# Editing a minibinder against NADH-cytochrome b5 reductase 3

The target is NADH-cytochrome b5 reductase 3.

Target sequence: MKIGGTIEFRDPNGLLVYQGKGKFAICADKKSNPVIKTVKSVGMFAGGTGITPMLQVIRAIMKDRDDHTVYHLRFANQTEKDLLLRPELEELKNEHSECFKLWYMVDSGPEAWDYSQGFVNEEMIRDHLPPLEEEPLVLMCGPPCMIQYACLPNLDSVGHPKERSFAF

Starting binder sequence: PNALTRIAREAARILRENGYSPDDIEEIRDFRRFMLRQARLYERLLRRASSPADRARIERQAANAVRIARKVLRDLLRRILQ

A model of the two together, with the target as the first chain:
């Protein structure tokens, strides 16, 4: 990390730092030096209260009008009534439609549900995350079962390398 | 019966055959619980499917879930049984 660099967001464990304009400093563990990853797009899987650190990253990107990073939020819960902060997310989607892509996933949805029902799978990743050839960084925060048994195995199956993913 | 339900049972059977109690291994309890949640999801989606195309799509998603589940189980058992 460069001395005097700008820090837009730091996760509570200090392993991920957003430095602006698609630049992330990521440590594999607390003993490792950070590896810098500069990306033009970010995929985000949030489950339950994991939406909170994702919104902090999203807001850090939005604060800089010269930050053109595209970010795809896939927000999962058991039902549509459990989608915390949905009015705020919809407002952000409408105001930032060129760079903020929003998609919901619920275990059980209403009859006329416009988004996905079910868990993260290959189709969700191919259809609703940045294309693999863009080499996106993928961020995950939520229930361990979502990350371990849905997100990570399906990301691997699609071809997203582990070094371009980070679980909070 | 759903293949995901069978994978959950297979996990328990293999561990017992090798002298382990599946209920004492947290990662296995979590894996089996997640398989059963997926099985219930796909059963529900198939009941509610309104067209042959929707049914085919849901069946493809379930087949992919089974493939992923088998890979995850293999990796879990390798770590546990060494």
């Amino acid at each position: 990390m460069k001395i005097g660099g700008t820090i837009e967001f730091r996760d509570p464990n200090g392993l991920l730092v957003y430095q602006g304009k698609g630049k992330f400093a990521i440590c594999a563990d607390k003993k490792s030096n950070p590896v810098i990853k500069t990306v033009k797009s970010v995929g985000m899987f949030a489950g339950g209260t994991g939406i909170t650190p994702m919104l902090q990253v999203i807001r850090a990107i939005m604060k800089d009008r010269d930050d053109h990073t595209v970010y795809h939020l896939r927000f999962a819960n058991q039902t549509e009534k459990d989608l915390l902060l949905r009015p705020e997310l919809e407002e952000l989607k409408n105001e930032h439609s060129e760079c903020f892509k929003l998609w919901y996933m619920v275990d059980s949805g209403p009859e006329a549900w416009d988004y996905s029902q079910g868990f993260v799978n290959e189709e969700m990743i191919r259809d609703h995350l940045p294309p693999l050839e863009e080499e996106p960084l993928v961020l995950m925060c939520g229930p361990p079962c979502m990350i371990q048994y849905a997100c990570l195995p399906n990301l691997d199956s699609v071809g997203h390398p582990k070094e371009r993913s980070f679980a909070f | 019966p759903n293949a995901l339900t069978r994978i959950a049972r297979e996990a328990a059977r293999i561990l017992r055959e090798n002298g382990y109690s599946p209920d004492d291994i947290e990662e296995i309890r979590d894996f089996r619980r997640f398989m059963l949640r997926q099985a219930r999801l796909y059963e529900r989606l198939l009941r509610r499917a309104s067209s042959p195309a929707d049914r085919a799509r849901i069946e493809r998603q379930a087949a992919n879930a089974v493939r992923i589940a088998r890979k995850v189980l293999r990796d879990l058992l390798r770590r546990i049984l060494q």

All structures and outcomes here are computed predictions, and none has been checked by experiment.

## Trial 1: Pro1Gln/Asp54Ser

What happens when the binder's first residue becomes glutamine and an aspartate in helix 3 becomes serine?

The variant is predicted to bind far better and becomes the incumbent. Neither position touches the target steadily, before or after. Elsewhere, binder Leu41 now packs against target Asp107, and binder Asn64 gains hydrogen bonds to target Asn154 and the backbone of Glu122. The effect appears indirect, and neither edit can be credited alone.

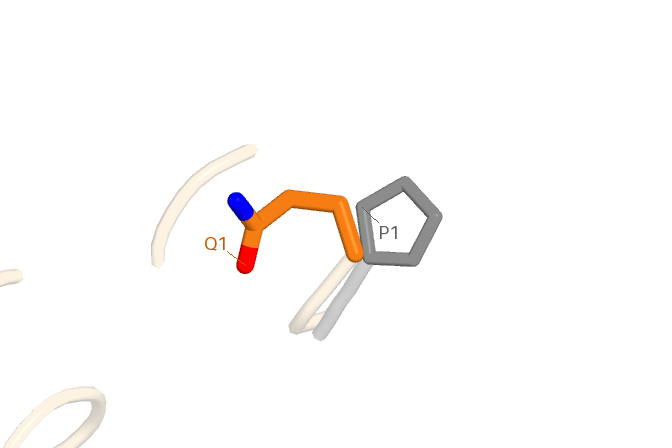
Pro1Gln has no target residue near enough to draw; in the close-ups, old side chains are gray, new ones orange and target residues blue. Dashes in these pictures mark polar contacts in a single prediction; some don't hold up in repeat predictions, and the text doesn't count them.

## Trial 2: Asp30Gly/Arg67Tyr

How does the incumbent respond to a glycine in helix 2 and a tyrosine in helix 3?

This pair is a predicted loss and is dropped. Binder Asp30 rested against target Tyr149, which glycine hardly reaches. Binder Arg67 formed a salt bridge with target Glu122, whereas the uncharged tyrosine only grazes Glu122 and Ser157. The bond from binder Asn64 to target Asn154 also goes. Lost packing, lost charge pairing or glycine's tendency to loosen helices could each contribute.

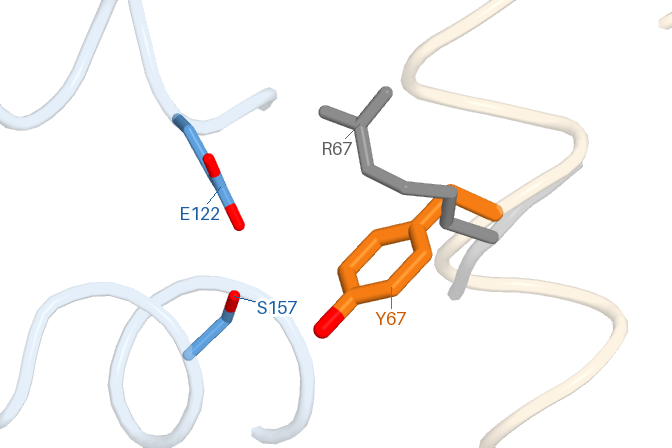
Arg67Tyr is shown with target Glu122 and Ser157.

## Trial 3: Phe34Leu/Leu45Tyr

Can helix 2 give up an aromatic ring at one position and take one on at another?

The result is a far poorer predicted binder, so the incumbent stays. Binder Phe34 lay against target Phe119, Cys145, Tyr149 and Ala150, and binder Leu45 against target Gln117. The variant cannot be placed reliably, leaving its contacts unknown. Leucine may cover that largely hydrophobic patch too sparsely, though the tyrosine could also be responsible.

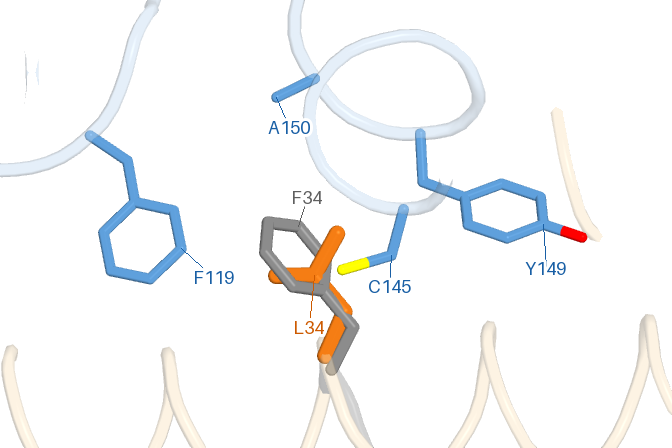
Phe34Leu is shown with target Phe119, Cys145, Tyr149 and Ala150.

## Trial 4: Ile58Leu

Does it matter if an isoleucine in helix 3 becomes its isomer, leucine?

It brings a large predicted loss and is not kept. Neither side chain has a lasting contact with the target, but binder Asn64 loses its hydrogen bond to the backbone of target Glu122. The different branching may alter how helix 3 sits, although the contacts hardly account for so large an effect.

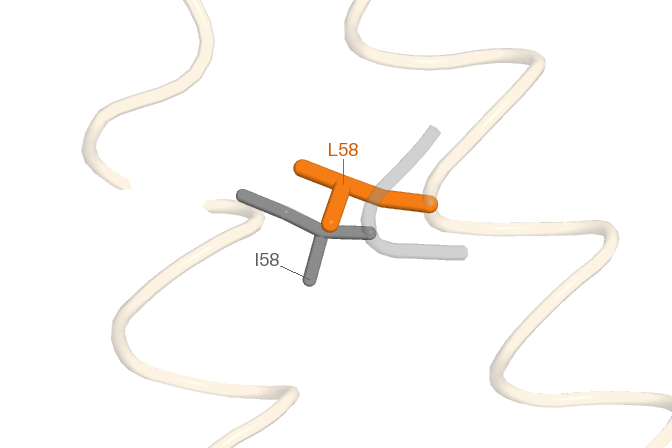
Ile58Leu is shown with no target residue close enough to draw.

## Trial 5: Glu27Phe

What follows from replacing a glutamate in helix 2 with phenylalanine?

The variant is predicted to bind far worse and is set aside. Binder Glu27 made a hydrogen bond to target Tyr149 involving backbone atoms. Phenylalanine can pack well against tyrosine, yet no dependable complex emerges here. Its bulk or the missing charge might be the cause, but the contacts cannot settle this.

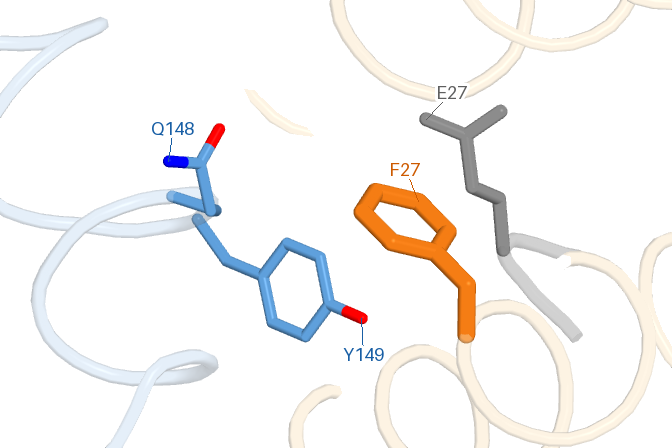
Glu27Phe is shown with target Gln148 and Tyr149.

## Trial 6: Arg37Glu/Arg44Lys

What if one helix 2 arginine reverses its charge while another becomes lysine?

The predicted loss is large, and both arginines stay. Binder Arg37 formed a salt bridge with target Asp107 and leaned on Phe119; glutamate holds on to neither. At binder position 44, a hydrogen bond to the backbone of target Asp107 gives way to one with Ser108. Placing an acid near Asp107 is a plausible cause, though the lysine's share is unknown.

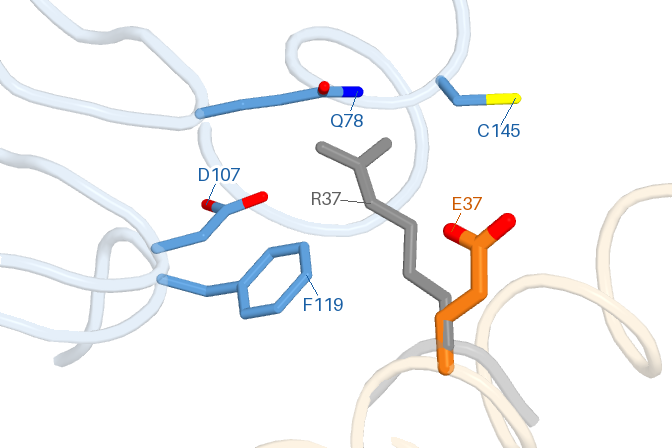
Arg37Glu is shown with target Gln78, Asp107, Phe119 and Cys145.

## Trial 7: Phe34Ala

How does the binder fare with Phe34 trimmed to a methyl group?

It is predicted to bind far worse, and the edit is discarded. The ring spanned target Phe119, Cys145, Tyr149 and Ala150, and without it the model finds no trustworthy placement. This single edit shows that Phe34 matters in its own right, probably because it buries a broad hydrophobic surface that alanine cannot cover.

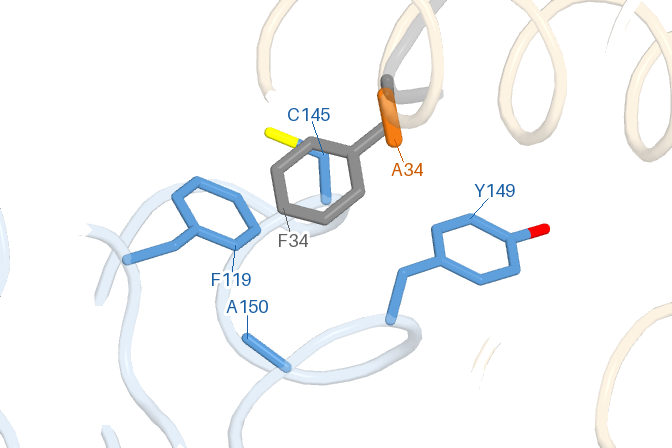
Phe34Ala is shown with target Phe119, Cys145, Tyr149 and Ala150.

## Trial 8: Arg57Lys

Are arginine and lysine interchangeable at this position in helix 3?

Predicted binding is essentially unchanged, and the incumbent keeps its arginine. Both side chains only brush target Glu123, and both are positive, which may explain the tolerance. Binder Arg48 picks up a hydrogen bond to the backbone of target Gly109, with no evident net benefit.

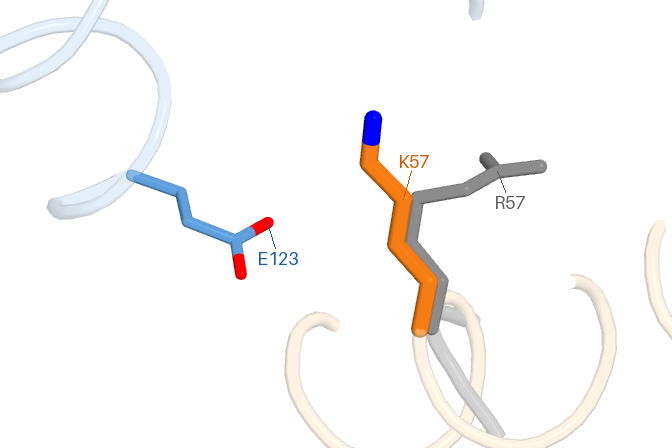
Arg57Lys is shown with target Glu123.

## Trial 9: Asn64Tyr

What does a tyrosine do in place of this helix 3 asparagine?

It makes a much poorer predicted binder and is not carried forward. Binder Asn64 nestled against target Glu122, hydrogen bonding to its backbone and to Asn154. The variant docks differently, with Tyr64 against target Gln56 and Arg59. A compact amide can both donate and accept hydrogen bonds in a tight space, and the ring probably does not fit the original site.

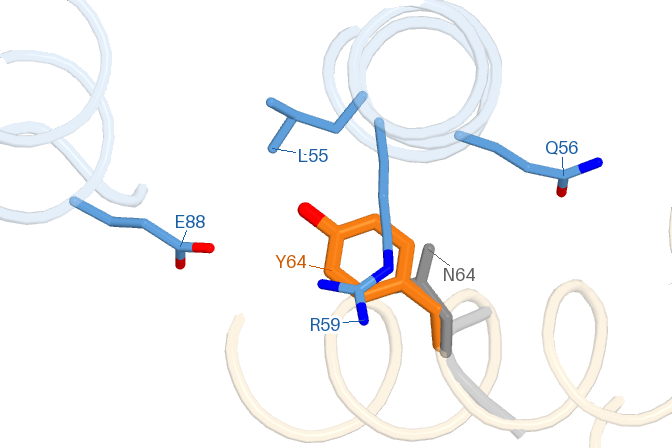
Asn64Tyr is shown with the old binder laid onto the new pose, beside target Leu55, Gln56, Arg59 and Glu88.

## Trial 10: Arg57His/Val72Ile

How does helix 3 take a histidine for an arginine, together with a slightly larger branched residue?

The pair is predicted to bind far worse, leaving the incumbent in place. Binder Arg57 only skimmed target Glu123, while binder Val72 packed on target Tyr149 and Pro153. The variant's position on the target is uncertain. Histidine gives up most of the positive charge and isoleucine may crowd a snug contact, but their effects cannot be separated.

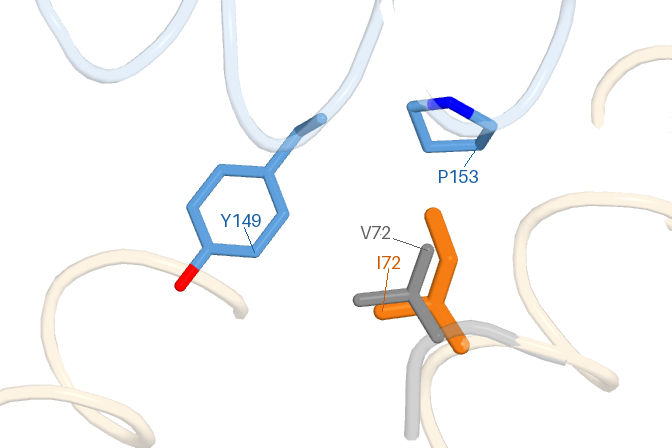
Val72Ile is shown with target Tyr149 and Pro153.

## Trial 11: Phe34Met

Can a long, flexible hydrophobic side chain stand in for Phe34?

Methionine gives a large predicted loss, so phenylalanine remains. Once again, no reliable complex is modelled. Together with the alanine and leucine variants, this suggests that the patch formed by target Phe119, Cys145, Tyr149 and Ala150 needs a broad, flat ring as well as hydrophobic character.

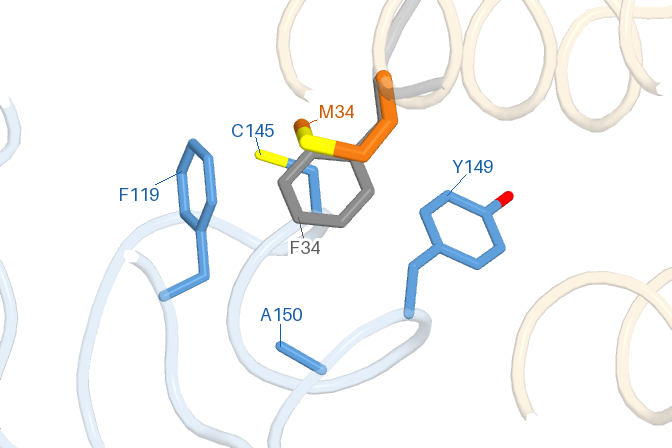
Phe34Met is laid onto the earlier design's pose, beside target Phe119, Cys145, Tyr149 and Ala150.

## Trial 12: Leu45Met

What does methionine do in place of a leucine further along helix 2?

Predicted binding stays about level, and the edit is not adopted. Methionine packs on target Gln117 as leucine did, so this contact seems to accept either shape. Hydrogen bonds from binder Arg44 to the backbone of target Asp107 and from binder Gln61 to target Glu123 disappear at little apparent cost.

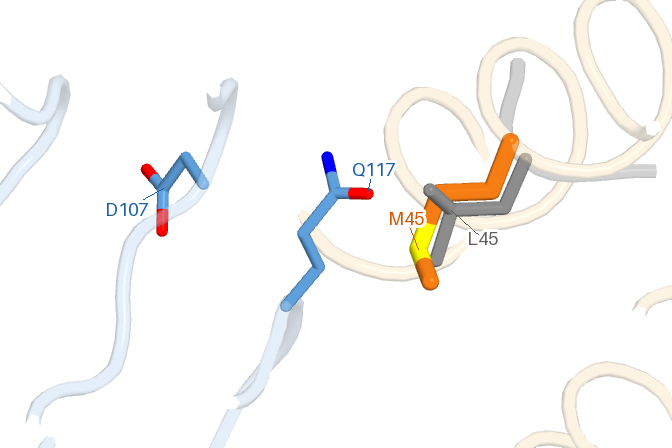
Leu45Met is shown with target Asp107 and Gln117.

## Trial 13: Phe31Tyr

What is the effect of adding a hydroxyl to this helix 2 ring?

The variant is predicted to bind much worse and is dropped. The ring still meets target Tyr149, but the binder shifts. Binder Glu27 loses its hydrogen bond to that tyrosine, and binder Phe34 comes away from target Cys145 and Ala150. The hydroxyl may lack room or a polar partner, disturbing the neighboring packing.

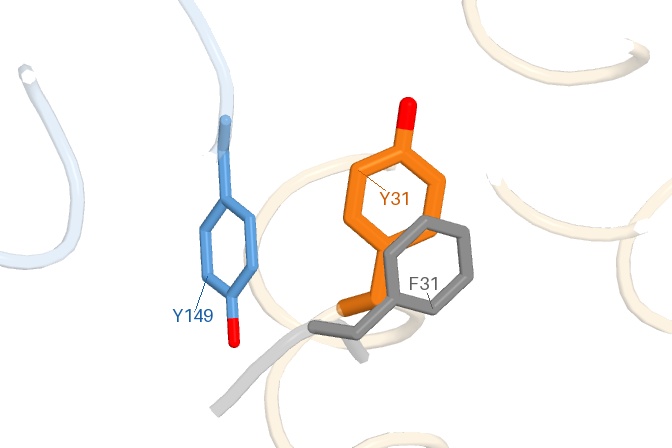
Phe31Tyr is shown with target Tyr149.

## Trial 14: Arg37Met/Gln61Asp

What comes of removing a positive charge from helix 2 and adding a negative one to helix 3?

A large predicted loss follows, and neither edit is kept. Binder Met37 still packs on target Phe119 but cannot form the salt bridge to Asp107. Binder Gln61 hydrogen bonded to target Glu123; aspartate bonds to Asn121 instead and sits near the like charge of Glu123. Binder Asn64 also loses its hold on target Glu122 and Asn154. Both edits plausibly make a poorer match for this acidic surface.

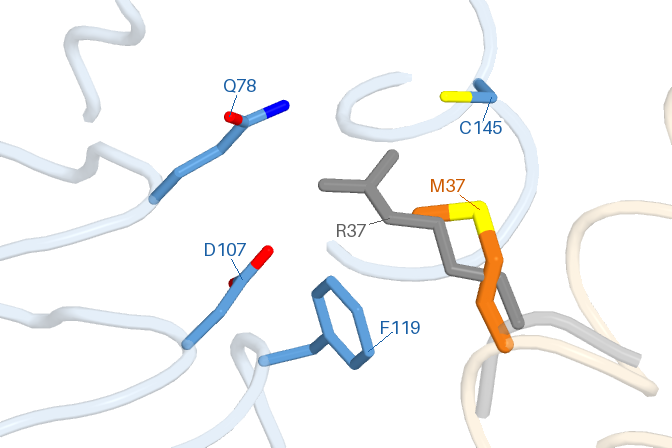
Arg37Met is shown with target Gln78, Asp107, Phe119 and Cys145.

## Trial 15: Arg44Gln

How does a neutral amide compare with arginine at this helix 2 position?

Glutamine yields a far poorer predicted binder, so arginine stays. Binder Arg44 reached the backbone of target Asp107, whereas glutamine makes no stable contact. That bond also vanished with Leu45Met at little cost, so it is an incomplete explanation. Arginine's length and its positive charge near an acidic loop may matter more.

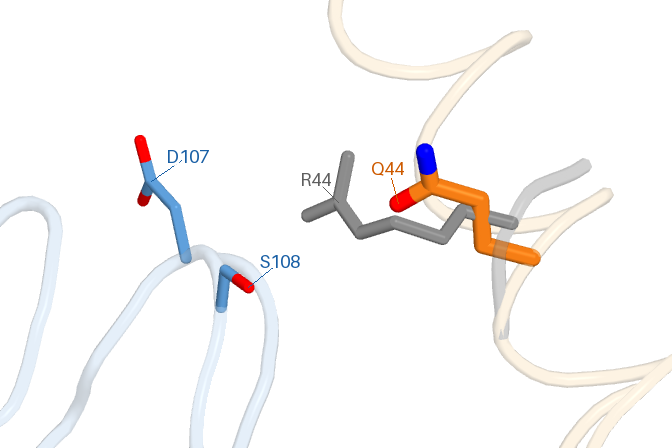
Arg44Gln is shown with target Asp107 and Ser108.

## Trial 16: Gln38Met/Val72Ile

What happens when a position in each of helices 2 and 3 becomes more hydrophobic?

The design is predicted to bind worse and does not replace the incumbent. Binder residue 38 still packs on target Phe119, and residue 72 on target Tyr149 and Pro153. However, binder Asn64 loses its packing and hydrogen bonds at target Glu122 and Asn154. Isoleucine might nudge helix 3, but it has only appeared alongside other edits.

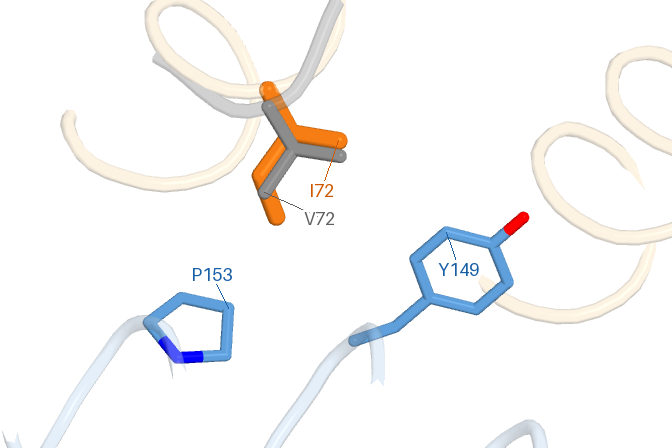
Val72Ile is shown with target Tyr149 and Pro153.

## Trial 17: Leu41Asn

What happens when a helix 2 leucine becomes a polar residue of similar size?

This is a predicted gain, and the variant becomes the incumbent. Binder Leu41 packed on target Asp107, Gly118 and Phe119. Asparagine gives up Gly118 but keeps the other two, adding hydrogen bonds to Ser108 and the backbone of Asp107. The amide probably satisfies polar loop groups that leucine could only cover.

Nearby, binder Tyr42 now meets target Phe119, binder Leu45 meets target Ser108, and binder Arg48 bonds to the backbone of target Gly109. The hydrogen bonds from binder Arg44 and Gln61 are lost.

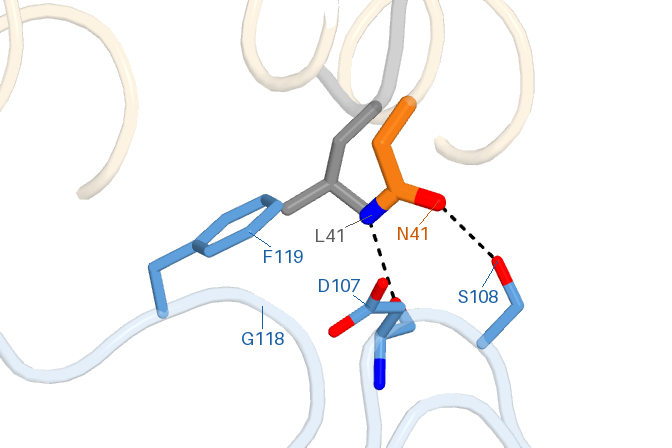
Leu41Asn is shown with target Asp107, Ser108, Gly118 and Phe119.

## Trial 18: Asn41Phe/Arg48Leu

How do two hydrophobic replacements in helix 2 compare with the new incumbent?

They are predicted to bind far worse, and the incumbent stands. Neither new side chain can make the hydrogen bonds that binder Asn41 and Arg48 formed with target Asp107, Ser108 and Gly109, and no convincing placement is found. The loop likely prefers polar partners, though either edit could dominate.

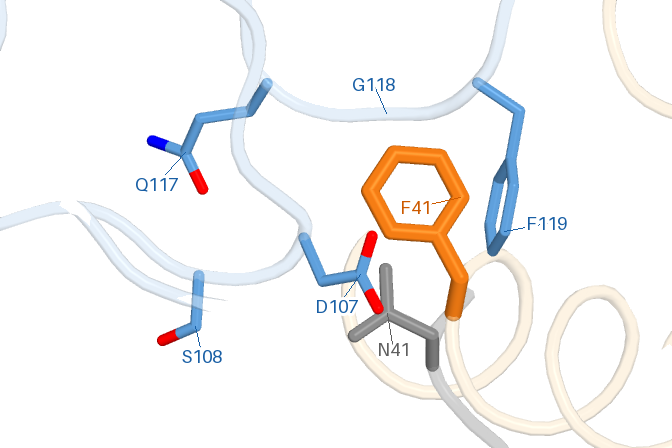
Asn41Phe is shown with target Asp107, Ser108, Gln117, Gly118 and Phe119.

## The final design and what the target wants

The best design carries Pro1Gln/Asp54Ser/Leu41Asn. It is predicted to bind far better than the starting binder, with a confidently modelled interface.

Final binder sequence: QNALTRIAREAARILRENGYSPDDIEEIRDFRRFMLRQARNYERLLRRASSPASRARIERQAANAVRIARKVLRDLLRRILQ

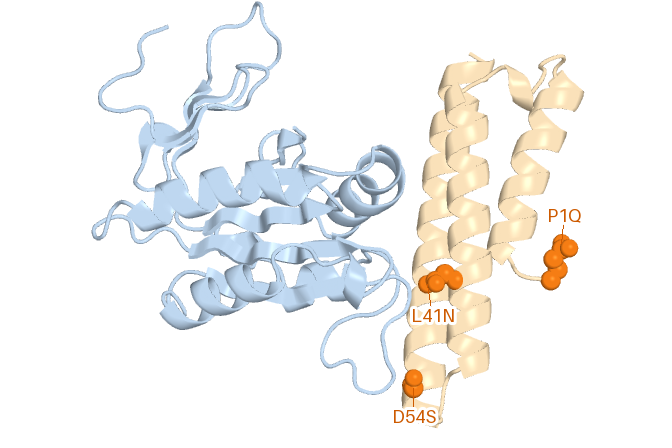
The final complex shows the target in pale blue and the binder in pale orange, with side chains that differ from the start as orange spheres.

The predictions favor an aromatic core. Binder Phe34 covers target Phe119, Cys145, Tyr149 and Ala150, while binder Phe31 and Val72 also pack on Tyr149. Avoid alanine or methionine at 34, tyrosine at 31 and phenylalanine at 27.

Beside that core, they favor compact amides: binder Asn41 against target Asp107 and Ser108, and binder Asn64 against target Glu122 and Asn154. Variants with aromatic rings at these positions fare poorly in the model.

The target's acids are met by positive side chains, with binder Arg37, Arg60, Arg67 and Lys71 pairing with target Asp107, Glu123, Glu122 and Asp156, respectively. The predictions favor keeping such charges, along with binder Arg44, and avoiding new acids nearby, though much of this evidence comes from paired edits. Binder position 45 tolerates leucine or methionine, and 57 arginine or lysine. Positions away from the target also need care, since even leucine in place of binder Ile58 brings a large predicted loss.